Scientist: The target is an mRNA interferase from Clostridia, and the sequence may be just one domain of it.
Target sequence: MKNNEKEPAIHRGDLFLADLGPGADGNRLLRPVLVIQNDIGNRFCDTVIVVPLTASFKAKRLLFSVLIPRGAETGLCGDHIALFSQIRTLPRSQFHPENRLGRSDANTMTQVDQAIQLSLGLSTLQKLQNRTRSRRKSS
Starting nanobody, numbered sequentially along the chain: QVQLVESGGGLVQPGGSLRLSCAASRSINSNHKVGWYRQAPGKERESVASHINEGNIYYADSVKGRFTISRDNAKNTVYLQMNSLKPEDTAVYYCTTYDFDTYEQSWGQGTQVTVSS

A model of the two together, with the target as the first chain:
């Protein structure tokens, strides 16, 4: 199933190592990023919209941040924080299959959706809290 | 700046096997992605295999089922077991590491593998 012989599809929620270019987070070759572009864009656009990740836990205190857990599914060796104040676009050519780390789960992507809305001014913290207040206590 | 030295290349007949080794000058551990690339004459360098952990191992379609990447962190060594070799596998093979803490990628100087009758 996961062994397509061609180029891997790029899907929303995927994690990759990619080159963020000069001046972003220092002069490093590759950085972990989270794909946040919808899958129509991932299939047909020449660019991919991403959010960079950092291992620095100081960023966990920001309203525009989401924890991306370590593990086999994400491919991360340690927990990282996605920084929604630093949404970027990168050329599709940066997304090599050998640099695919894994994928974020649905629960994490729900938090990602909320952080995107807050960061881009599409909702306020109060509106997001009201939307997420469910009477269901189940996780 | 991790220094990487590949060994184990050579001349082998089609259908044969080789095991490549890559010695690292500093510790490699669970915070390192390791991998092998190759470059044949006149071709672009291509990824062959990479290893982050037991659940995240990549193989190029052209080598899947024939090649196995492994690592021994205690010996600071990365391996590539190459079975059922074909003339198309002829290339210079490069070891590479990526450090998730520093974002530094390091490359070896390469070892030649030639598959020929």
């Amino acid at each position: 199933m996961k062994n397509n012989e061609k180029e891997p599809a790029i899907h929303r929620g995927d994690l990759f190592l990619a080159d963020l270019g000069p001046g972003a987070d220092g002069n490093r070759l590759l950085r972990p990023v989270l794909v946040i572009q919808n899958d129509i864009g991932n299939r047909f656009c020449d660019t991919v919209i991403v959010v960079p990740l950092t291992a620095s836990f100081k960023a966990k205190r920001l309203l525009f941040s989401v924890l991306i857990p370590r593990g086999a599914e994400t491919g991360l060796c340690g927990d990282h924080i996605a920084l929604f104040s630093q949404i970027r676009t990168l050329p599709r050519s940066q997304f090599h299959p050998e640099n695919r780390l894994g994928r974020s789960d649905a629960n994490t992507m729900t938090q990602v959706d909320q952080a995107i809305q807050l960061s881009l001014g599409l909702s306020t913290l109060q509106k997001l809290q009201n939307r997420t207040r469910s009477r269901r206590k189940s996780s | 700046q991790v220094q990487l030295v590949e060994s184990g290349g050579g001349l082998v007949q089609p259908g044969g096997s080789l095991r490549l080794s890559c010695a690292a000058s500093r510790s490699i551990n669970s915070n390192h992605k390791v991998g092998w690339y190759r470059q044949a004459p006149g071709k672009e360098r291509e990824s062959v295999a990479s290893h982050i952990n037991e659940g995240n191992i990549y193989y190029a379609d052209s080598v899947k089922g024939r090649f196995t990447i492994s690592r021994d962190n205690a010996k600071n060594t990365v391996y590539l077991q190459m079975n059922s070799l074909k003339p198309e596998d002829t290339a210079v093979y490069y070891c590479t590491t990526y450090d998730f803490d520093t974002y530094e990628q390091s490359w070896g100087q390469g070892t030649q593998v030639t598959v020929s009758s």
Everything said here about structure or binding comes from computational prediction, and none of it is measured. First step: position 98 sits in CDR3. Does p.Tyr98Ile sacrifice predicted binding strength?

Colleague: Yes, a great deal of modelled strength is sacrificed, so the starting nanobody stays the working design. Its Tyr98 lies against the target's Leu17 and Leu30, and its side chain hydrogen-bonds to the backbone of Leu30. With Ile98, the model no longer places the side chain reliably. Ile is greasy enough for two leucines but cannot make that side-chain hydrogen bond, which may be part of the cost.

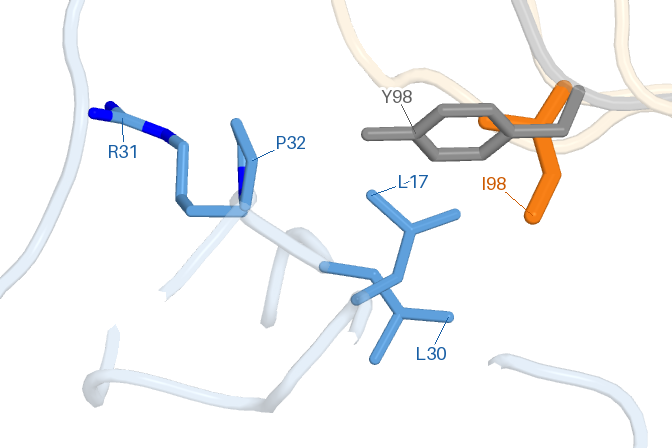
Close-up of p.Tyr98Ile, with the old side chain in gray, the new one in orange and target residues Leu17, Leu30, Arg31 and Pro32 in blue. In every panel, a dashed line is a polar contact in that particular model; the description keeps to bonds found in a majority of the models.

Scientist: Next, two edits together, one in CDR2 and one late in CDR3. Quick q: do p.Ser50Thr and p.Gln105Ile make the binder bind the target better, as predicted?

Colleague: No, it is predicted to bind worse, and neither edit is kept. Residue 50 grazes the target's Glu98 both before and after. Residue 105 goes from a marginal touch on the target's Leu30 to settling firmly against it. That looks like a gain, so the contacts don't explain the loss, and the pair can't tell us which edit is responsible.

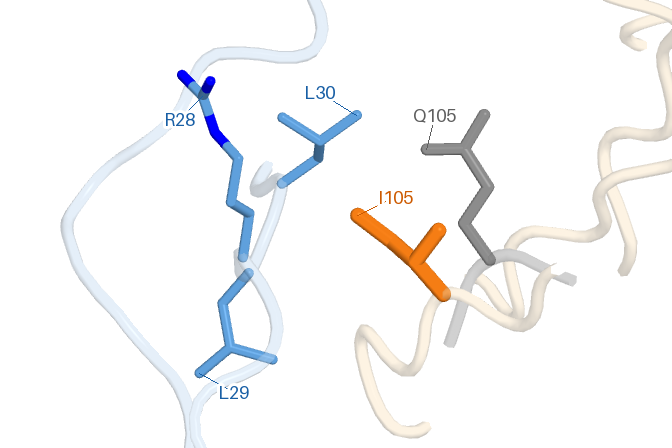
Close-up of p.Gln105Ile, with target residues Arg28, Leu29 and Leu30.

Scientist: Staying in CDR3, tell me what p.Tyr103Val does to predicted affinity for the target.

Colleague: It lowers it sharply in the model, so Tyr103 stays. That tyrosine covers the target's Arg31 and Pro32, whereas Val103 has no dependable placement. Val lacks both the aromatic ring and the polar hydroxyl, and losing the two at once may be what hurts.

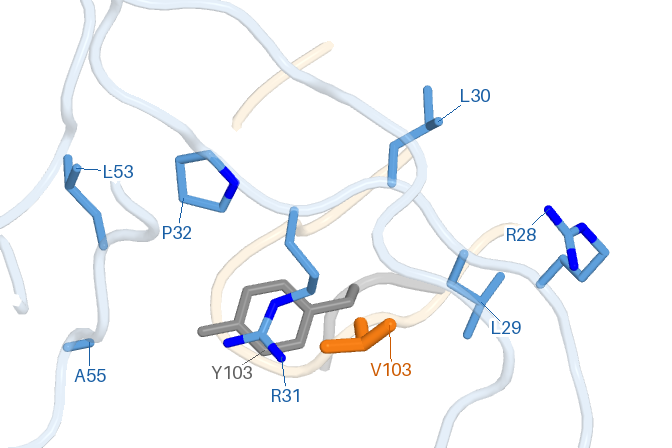
Close-up of p.Tyr103Val, with target residues Arg28, Leu29, Leu30, Arg31, Pro32, Leu53 and Ala55.

Scientist: Back to CDR2, with neighbouring edits. Do p.Gly55Gln and p.Asn56Asp strengthen the predicted binding of the binder to the target?

Colleague: No, predicted binding gets weaker, and the working design is unchanged. In it, Gly55 has no lasting contact, while the Asn56 side chain hydrogen-bonds to the backbone of the target's Leu101. Neither new residue is placed with confidence, so that bond can't be counted on. Asp brings a negative charge and Gln brings bulk where there was none; either could disturb the loop, and this step doesn't separate them.

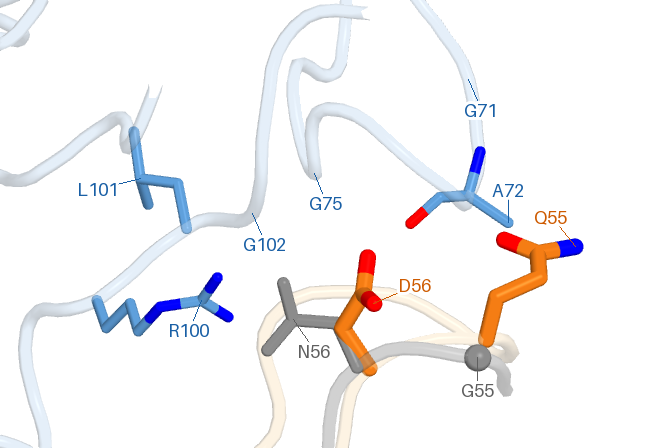
Close-up of p.Asn56Asp and p.Gly55Gln, laid onto the earlier design's pose, with target residues Gly71, Ala72, Gly75, Arg100, Leu101 and Gly102.

Scientist: Now a small trim in CDR3, beside Tyr103. Does p.Thr102Ser sacrifice predicted binding strength?

Colleague: No, strength is preserved in the prediction, but with no clear gain the edit isn't carried forward. Thr102 has no steady contact with the target, and Ser102 only brushes the target's Leu29. The two side chains are both small and polar, so a near-neutral result is unsurprising.

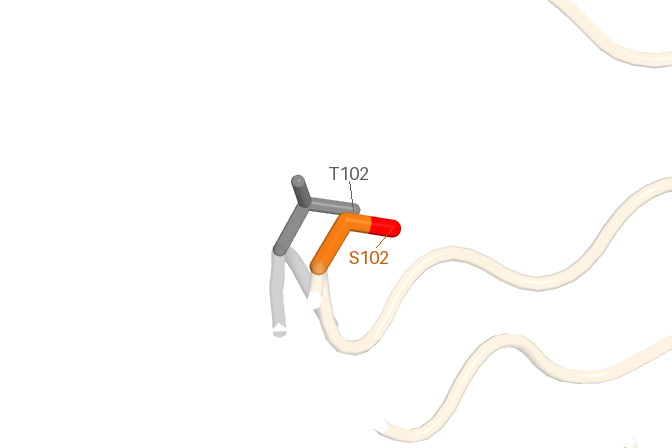
Close-up of p.Thr102Ser, with no target residue close enough to be drawn.

Scientist: The next step pairs CDR1 with CDR3. Quick q: do p.Asn31Trp and p.Tyr103Asp make the binder bind the target better in the model?

Colleague: No, it is predicted to bind much worse, and both edits are dropped. Asn31 starts with only a light touch on the target's Cys77, while Tyr103 covers Arg31 and Pro32. Neither Trp31 nor Asp103 gets a trustworthy position. Trp is far bulkier than Asn, and Asp gives up the tyrosine ring; either change may be harmful, but the step can't apportion the blame.

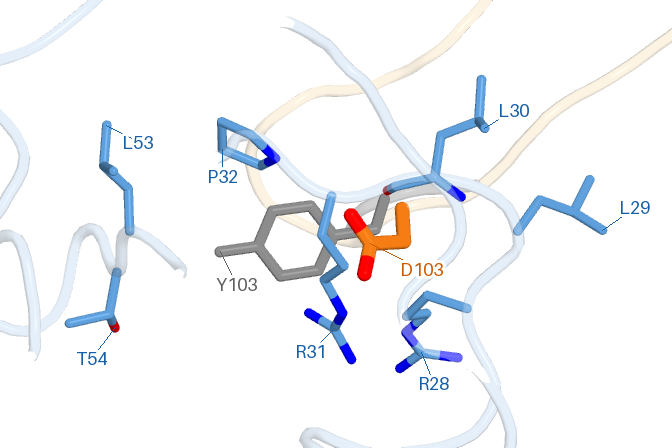
Close-up of p.Tyr103Asp, laid onto the earlier design's pose, with target residues Arg28, Leu29, Leu30, Arg31, Pro32, Leu53 and Thr54.

Scientist: Position 103 again, this time alone and uncharged. Tell me what p.Tyr103Asn does to predicted affinity for the target.

Colleague: It leaves it about unchanged, by prediction, so Tyr103 remains in the working design. Asn103 still lies on the target's Arg31 but gives up Pro32. Around it, the binder's Phe100 now reaches Pro32, Gln105 rests on Leu30 and Ser47 hydrogen-bonds to Glu98, while Lys33 loses its hydrogen bond to the target's Asn99. These shifts may offset one another. Asn also stays polar, unlike Val, so the ring alone doesn't decide the result here.

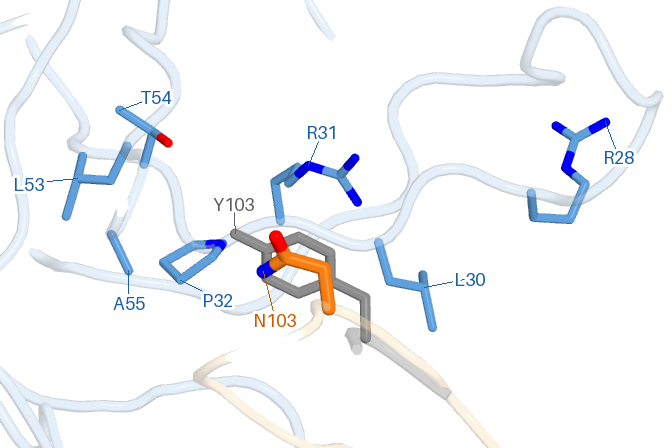
Close-up of p.Tyr103Asn, with target residues Arg28, Leu30, Arg31, Pro32, Leu53, Thr54 and Ala55.

Scientist: On to CDR1. Does p.Ser30Asn strengthen the predicted binding of the binder to the target?

Colleague: No, predicted binding stays about the same, and Ser30 is retained. Either side chain makes only a fleeting contact with the target's Cys77. Swapping one polar residue for another at the edge of the interface probably changes little.

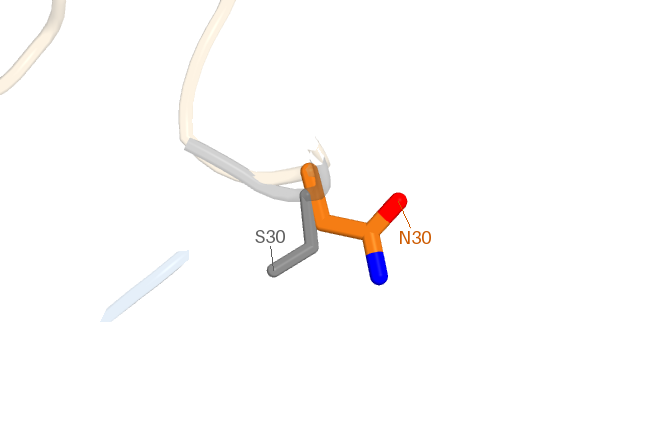
Close-up of p.Ser30Asn, with no target residue close enough to be drawn.

Scientist: Next is the aromatic residue in the middle of CDR3. Does p.Phe100Tyr sacrifice predicted binding strength?

Colleague: No, predicted strength improves, and Tyr100 enters the working design. Like Phe100, it packs against the target's Leu17, Cys77 and Leu101, so the aromatic contact survives. The new contacts appear elsewhere, all on the target's Glu98: a salt bridge from Lys33, packing by Tyr37 and a hydrogen bond from Ser50. The improvement may come from that better-engaged acidic residue, though how the added hydroxyl leads to it isn't clear.

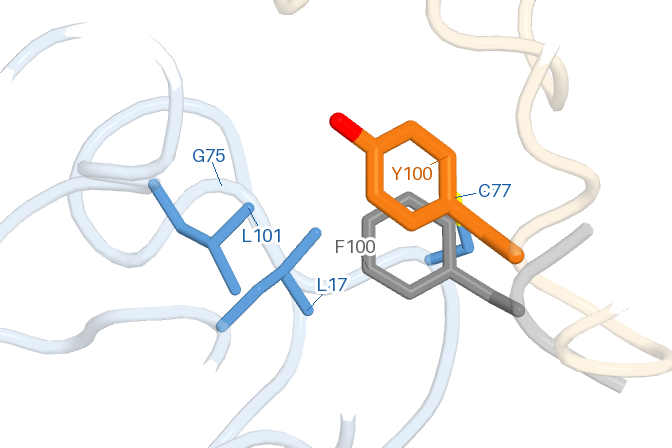
Close-up of p.Phe100Tyr, with target residues Leu17, Gly75, Cys77 and Leu101.

Scientist: With Tyr100 in place, two CDR2 edits come together. Quick q: do p.Ser50His and p.Asn53Leu make the binder bind the target better, as modelled?

Colleague: No, it is predicted to bind far worse, so Ser50 and Asn53 stay. Ser50 now hydrogen-bonds to the target's Glu98, and Asn53 lightly touches Gly75 and Leu101. Neither replacement is positioned with any confidence. His is larger than Ser, and Leu trades polarity for grease; one or both may fit poorly, but they aren't tested apart.

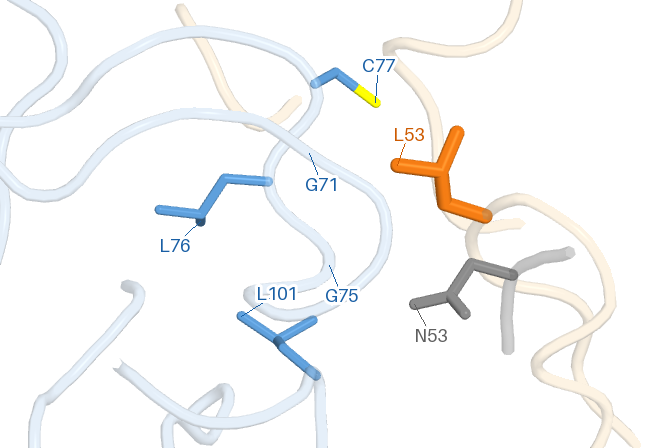
Close-up of p.Asn53Leu, with target residues Gly71, Gly75, Leu76, Cys77 and Leu101.

Scientist: Now a charge reversal near the end of CDR3. Tell me what p.Glu104Arg does to predicted affinity for the target.

Colleague: It leaves it roughly unchanged in the prediction, and Glu104 stays for now. Neither the glutamate nor the arginine holds a steady contact with the target. With nothing for the side chain to grip, even a reversed charge seems to matter little.

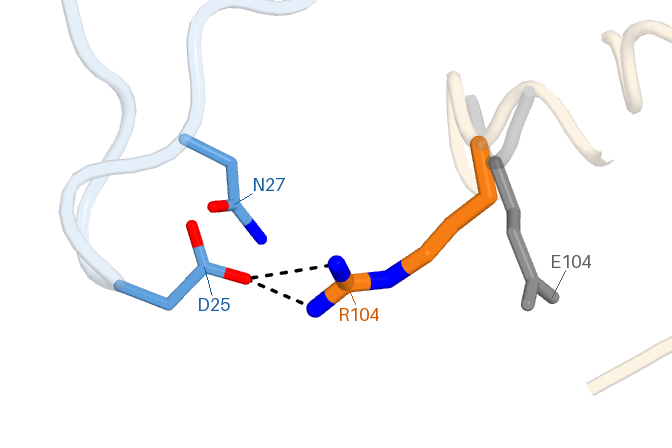
Close-up of p.Glu104Arg, with target residues Asp25 and Asn27.

Scientist: Position 34 is at the end of CDR1. Does p.Val34Thr strengthen the predicted binding of the binder to the target?

Colleague: Yes, it strengthens predicted binding, and Thr34 joins Tyr100 in the working design. Neither Val34 nor Thr34 steadily touches the target. The one new contact is elsewhere: the binder's framework residue Asp61 forms a salt bridge with the target's Lys6. Opposite charges make that pairing sensible, but the contacts don't show how position 34 would bring it about.

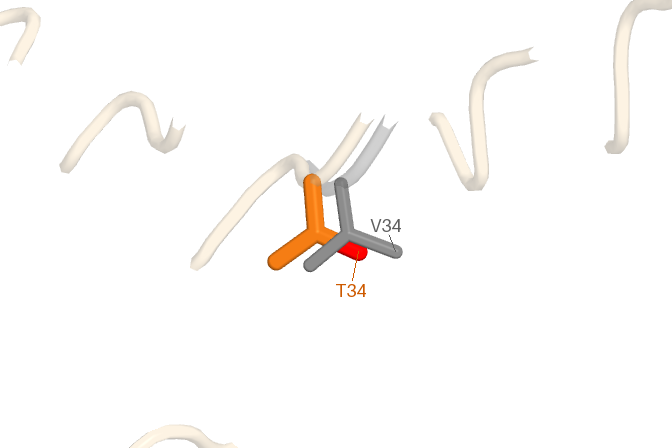
Close-up of p.Val34Thr, with no target residue close enough to be drawn.

Scientist: Back to position 31 in CDR1, now as a single edit. Does p.Asn31Leu sacrifice predicted binding strength?

Colleague: Yes, much of the predicted strength is sacrificed, so Asn31 stays. Leu31 actually sits more firmly on the target's Cys77 than Asn31 does. Meanwhile the Glu98 cluster comes apart: Lys33 loses its salt bridge, Tyr37 its packing and Ser50 its hydrogen bond. A greasy side chain here may gain a local contact at the expense of the polar ones nearby.

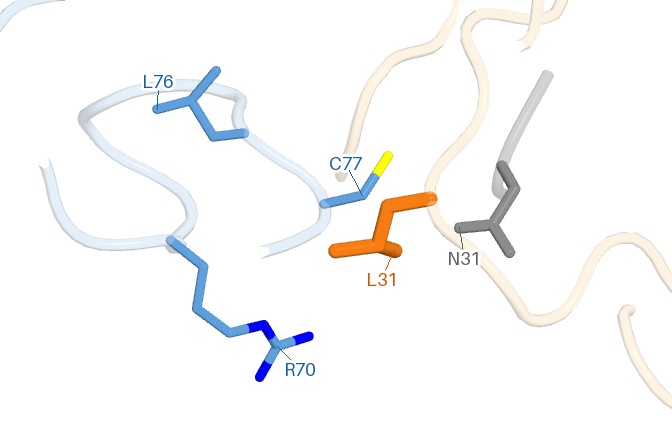
Close-up of p.Asn31Leu, with target residues Arg70, Leu76 and Cys77.

Scientist: An edit from earlier returns, now alongside Tyr100 and Thr34. Quick q: does p.Tyr103Val make the binder bind the target better in this prediction?

Colleague: No, it is again predicted to bind far worse, and Tyr103 is kept. Val103 is placed this time, but it covers only the target's Arg31 and leaves Pro32. Tyr37 also lets go of Glu98, and the salt bridge between Asp61 and the target's Lys6 disappears. As before, losing ring and hydroxyl together is a plausible cause.

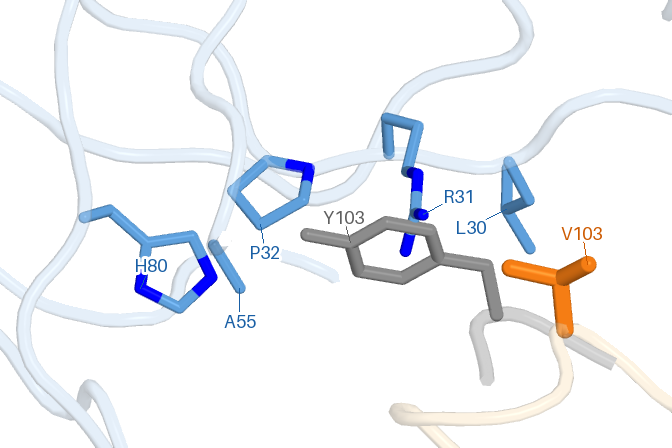
Close-up of p.Tyr103Val, with target residues Leu30, Arg31, Pro32, Ala55 and His80.

Scientist: And position 98 in CDR3, with a charged residue. Tell me what p.Tyr98Arg does to predicted affinity for the target.

Colleague: It lowers it heavily, according to the model, so Tyr98 stays. The tyrosine's packing on the target's Leu17 and Leu30, and its hydrogen bond to the Leu30 backbone, give way to an arginine with no reliable placement. A positive charge is probably a poor match for two leucines.

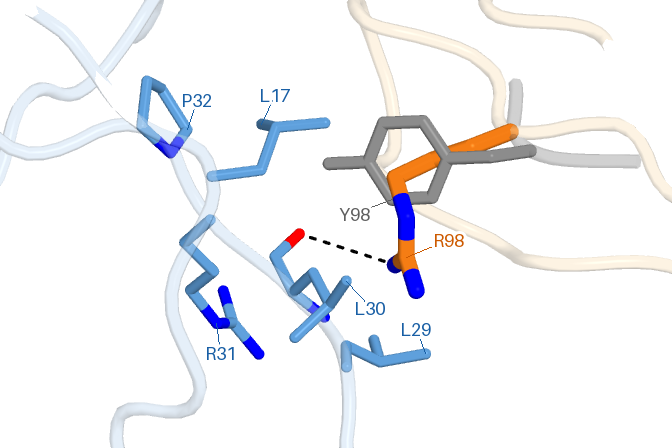
Close-up of p.Tyr98Arg, with target residues Leu17, Leu29, Leu30, Arg31 and Pro32.

Scientist: Position 103 once more, cut back to almost nothing. Does p.Tyr103Ala strengthen the predicted binding of the binder to the target?

Colleague: No, predicted binding gets much weaker, and the working design keeps Tyr103. Ala103 only grazes the target's Leu30 and Arg31. Contacts with Glu98 fall away too: packing by Tyr37 and Ser47, and the hydrogen bond from Ser50. Ala, like Val, offers neither a ring nor a polar group, and it is smaller still.

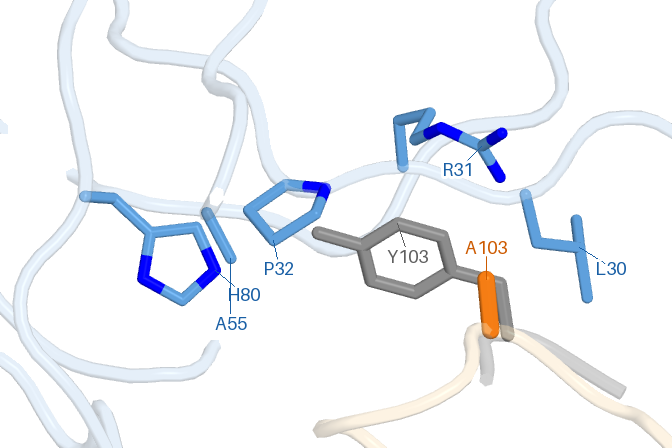
Close-up of p.Tyr103Ala, with target residues Leu30, Arg31, Pro32, Ala55 and His80.

Scientist: Two CDR3 edits next, one of them putting Phe back at 100. Do p.Tyr100Phe and p.Tyr103Arg sacrifice predicted binding strength?

Colleague: Yes, a large share of the modelled strength is sacrificed, and both tyrosines stay. Tyr100 packs on the target's Leu17, Cys77 and Leu101, and Tyr103 on Arg31 and Pro32; neither replacement is confidently placed. Arg103 would bring a positive charge towards the target's own Arg31, so repulsion may contribute, but the edits arrive together and can't be judged singly.

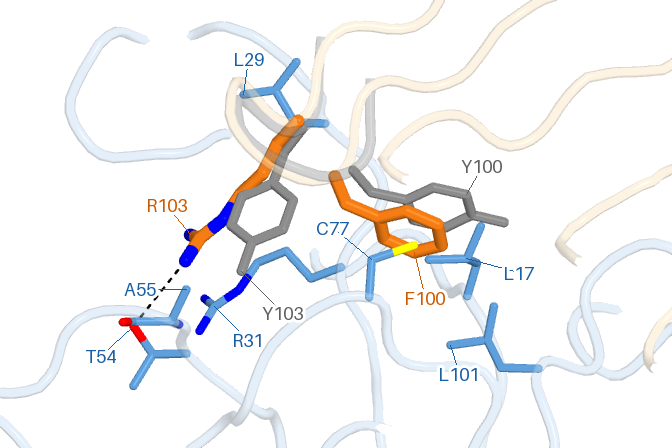
Close-up of p.Tyr103Arg and p.Tyr100Phe, with target residues Leu17, Leu29, Arg31, Thr54, Ala55, Cys77 and Leu101.

Scientist: This step combines two edits already seen separately. Quick q: do p.Tyr98Ile and p.Glu104Arg make the binder bind the target better, by prediction?

Colleague: Yes, predicted binding goes up, and Ile98 and Arg104 both enter the working design. Ile98 packs on the target's Leu30, giving up Leu17 and the hydrogen bond to the Leu30 backbone. Tyr103 now covers Leu17, and the Lys33 side chain gains a hydrogen bond to the backbone of Glu98. Arg104 still has no steady contact, and the salt bridge between Asp61 and Lys6 is lost. Greasy Ile does suit Leu30, but the same edit alone fares far worse in the starting nanobody. Its partner Arg104, or the Tyr100 and Thr34 already present, may make the difference; the predictions don't say which.

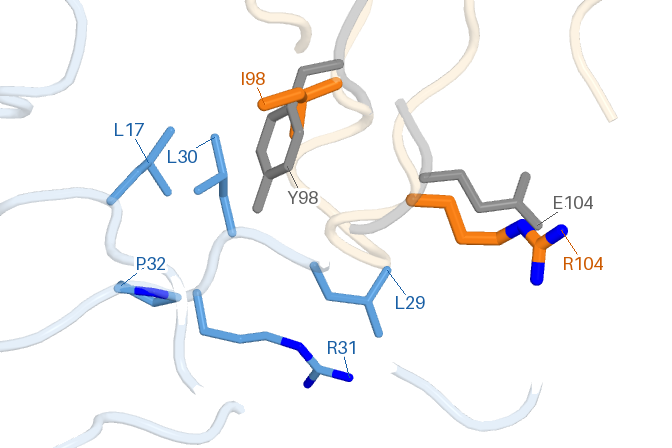
Close-up of p.Tyr98Ile and p.Glu104Arg, with target residues Leu17, Leu29, Leu30, Arg31 and Pro32.

Scientist: So which design comes out on top, and how does it differ from the start?

Colleague: This last one, with p.Val34Thr, p.Tyr98Ile, p.Phe100Tyr and p.Glu104Arg. It is predicted to bind far better than the starting nanobody, and its modelled interface is confident.
Final sequence: QVQLVESGGGLVQPGGSLRLSCAASRSINSNHKTGWYRQAPGKERESVASHINEGNIYYADSVKGRFTISRDNAKNTVYLQMNSLKPEDTAVYYCTTIDYDTYRQSWGQGTQVTVSS

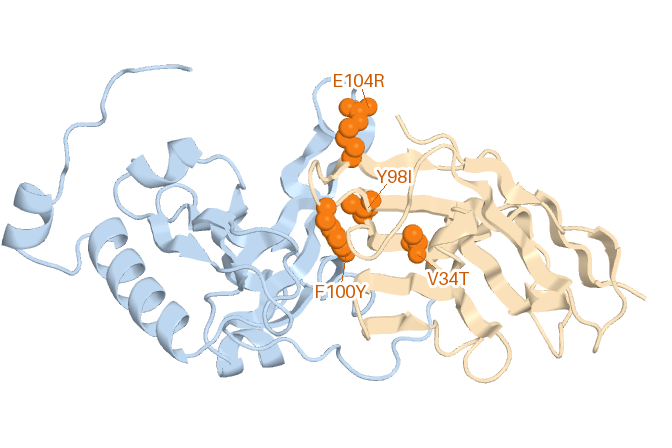
The whole final complex, with the target in pale blue, the binder in pale orange and the side chains that differ from the start as orange spheres.

Scientist: What does this target want from a binder, then?

Colleague: The predictions favor three things. First, a polar group of residues around the target's Glu98: Lys33 for charge pairing, with Tyr37, Ser47 and Ser50 hydrogen-bonding to it. Nearby, Tyr58 packs on His96, Pro97 and Glu98, and the side chains of Asn53 and Asn56 hydrogen-bond to the backbone of Leu101 and Arg100.

Second, an aromatic residue at 100 against Leu17, Cys77 and Leu101, with Tyr favored over Phe in the one step that isolates it.

Third, Tyr at 103, where it packs on Leu17 and Pro32 and hydrogen-bonds to His80 in the final model. Asn is tolerated there in the starting nanobody, but Val and Ala are strongly disfavored. Asp and Arg also fare badly, though only in paired edits.

Position 98 depends on context: Tyr serves in the earlier designs, Ile works in the final combination, and Arg is disfavored. At 31, keep Asn; Leu costs a lot, and Trp is doubtful because it is tested only in a pair. Changes at 50, 53, 55 and 56 also look risky, but every one of them comes in a pair, so no single culprit is known. Thr at 34 helps without touching the target, a reminder that contacts don't explain everything.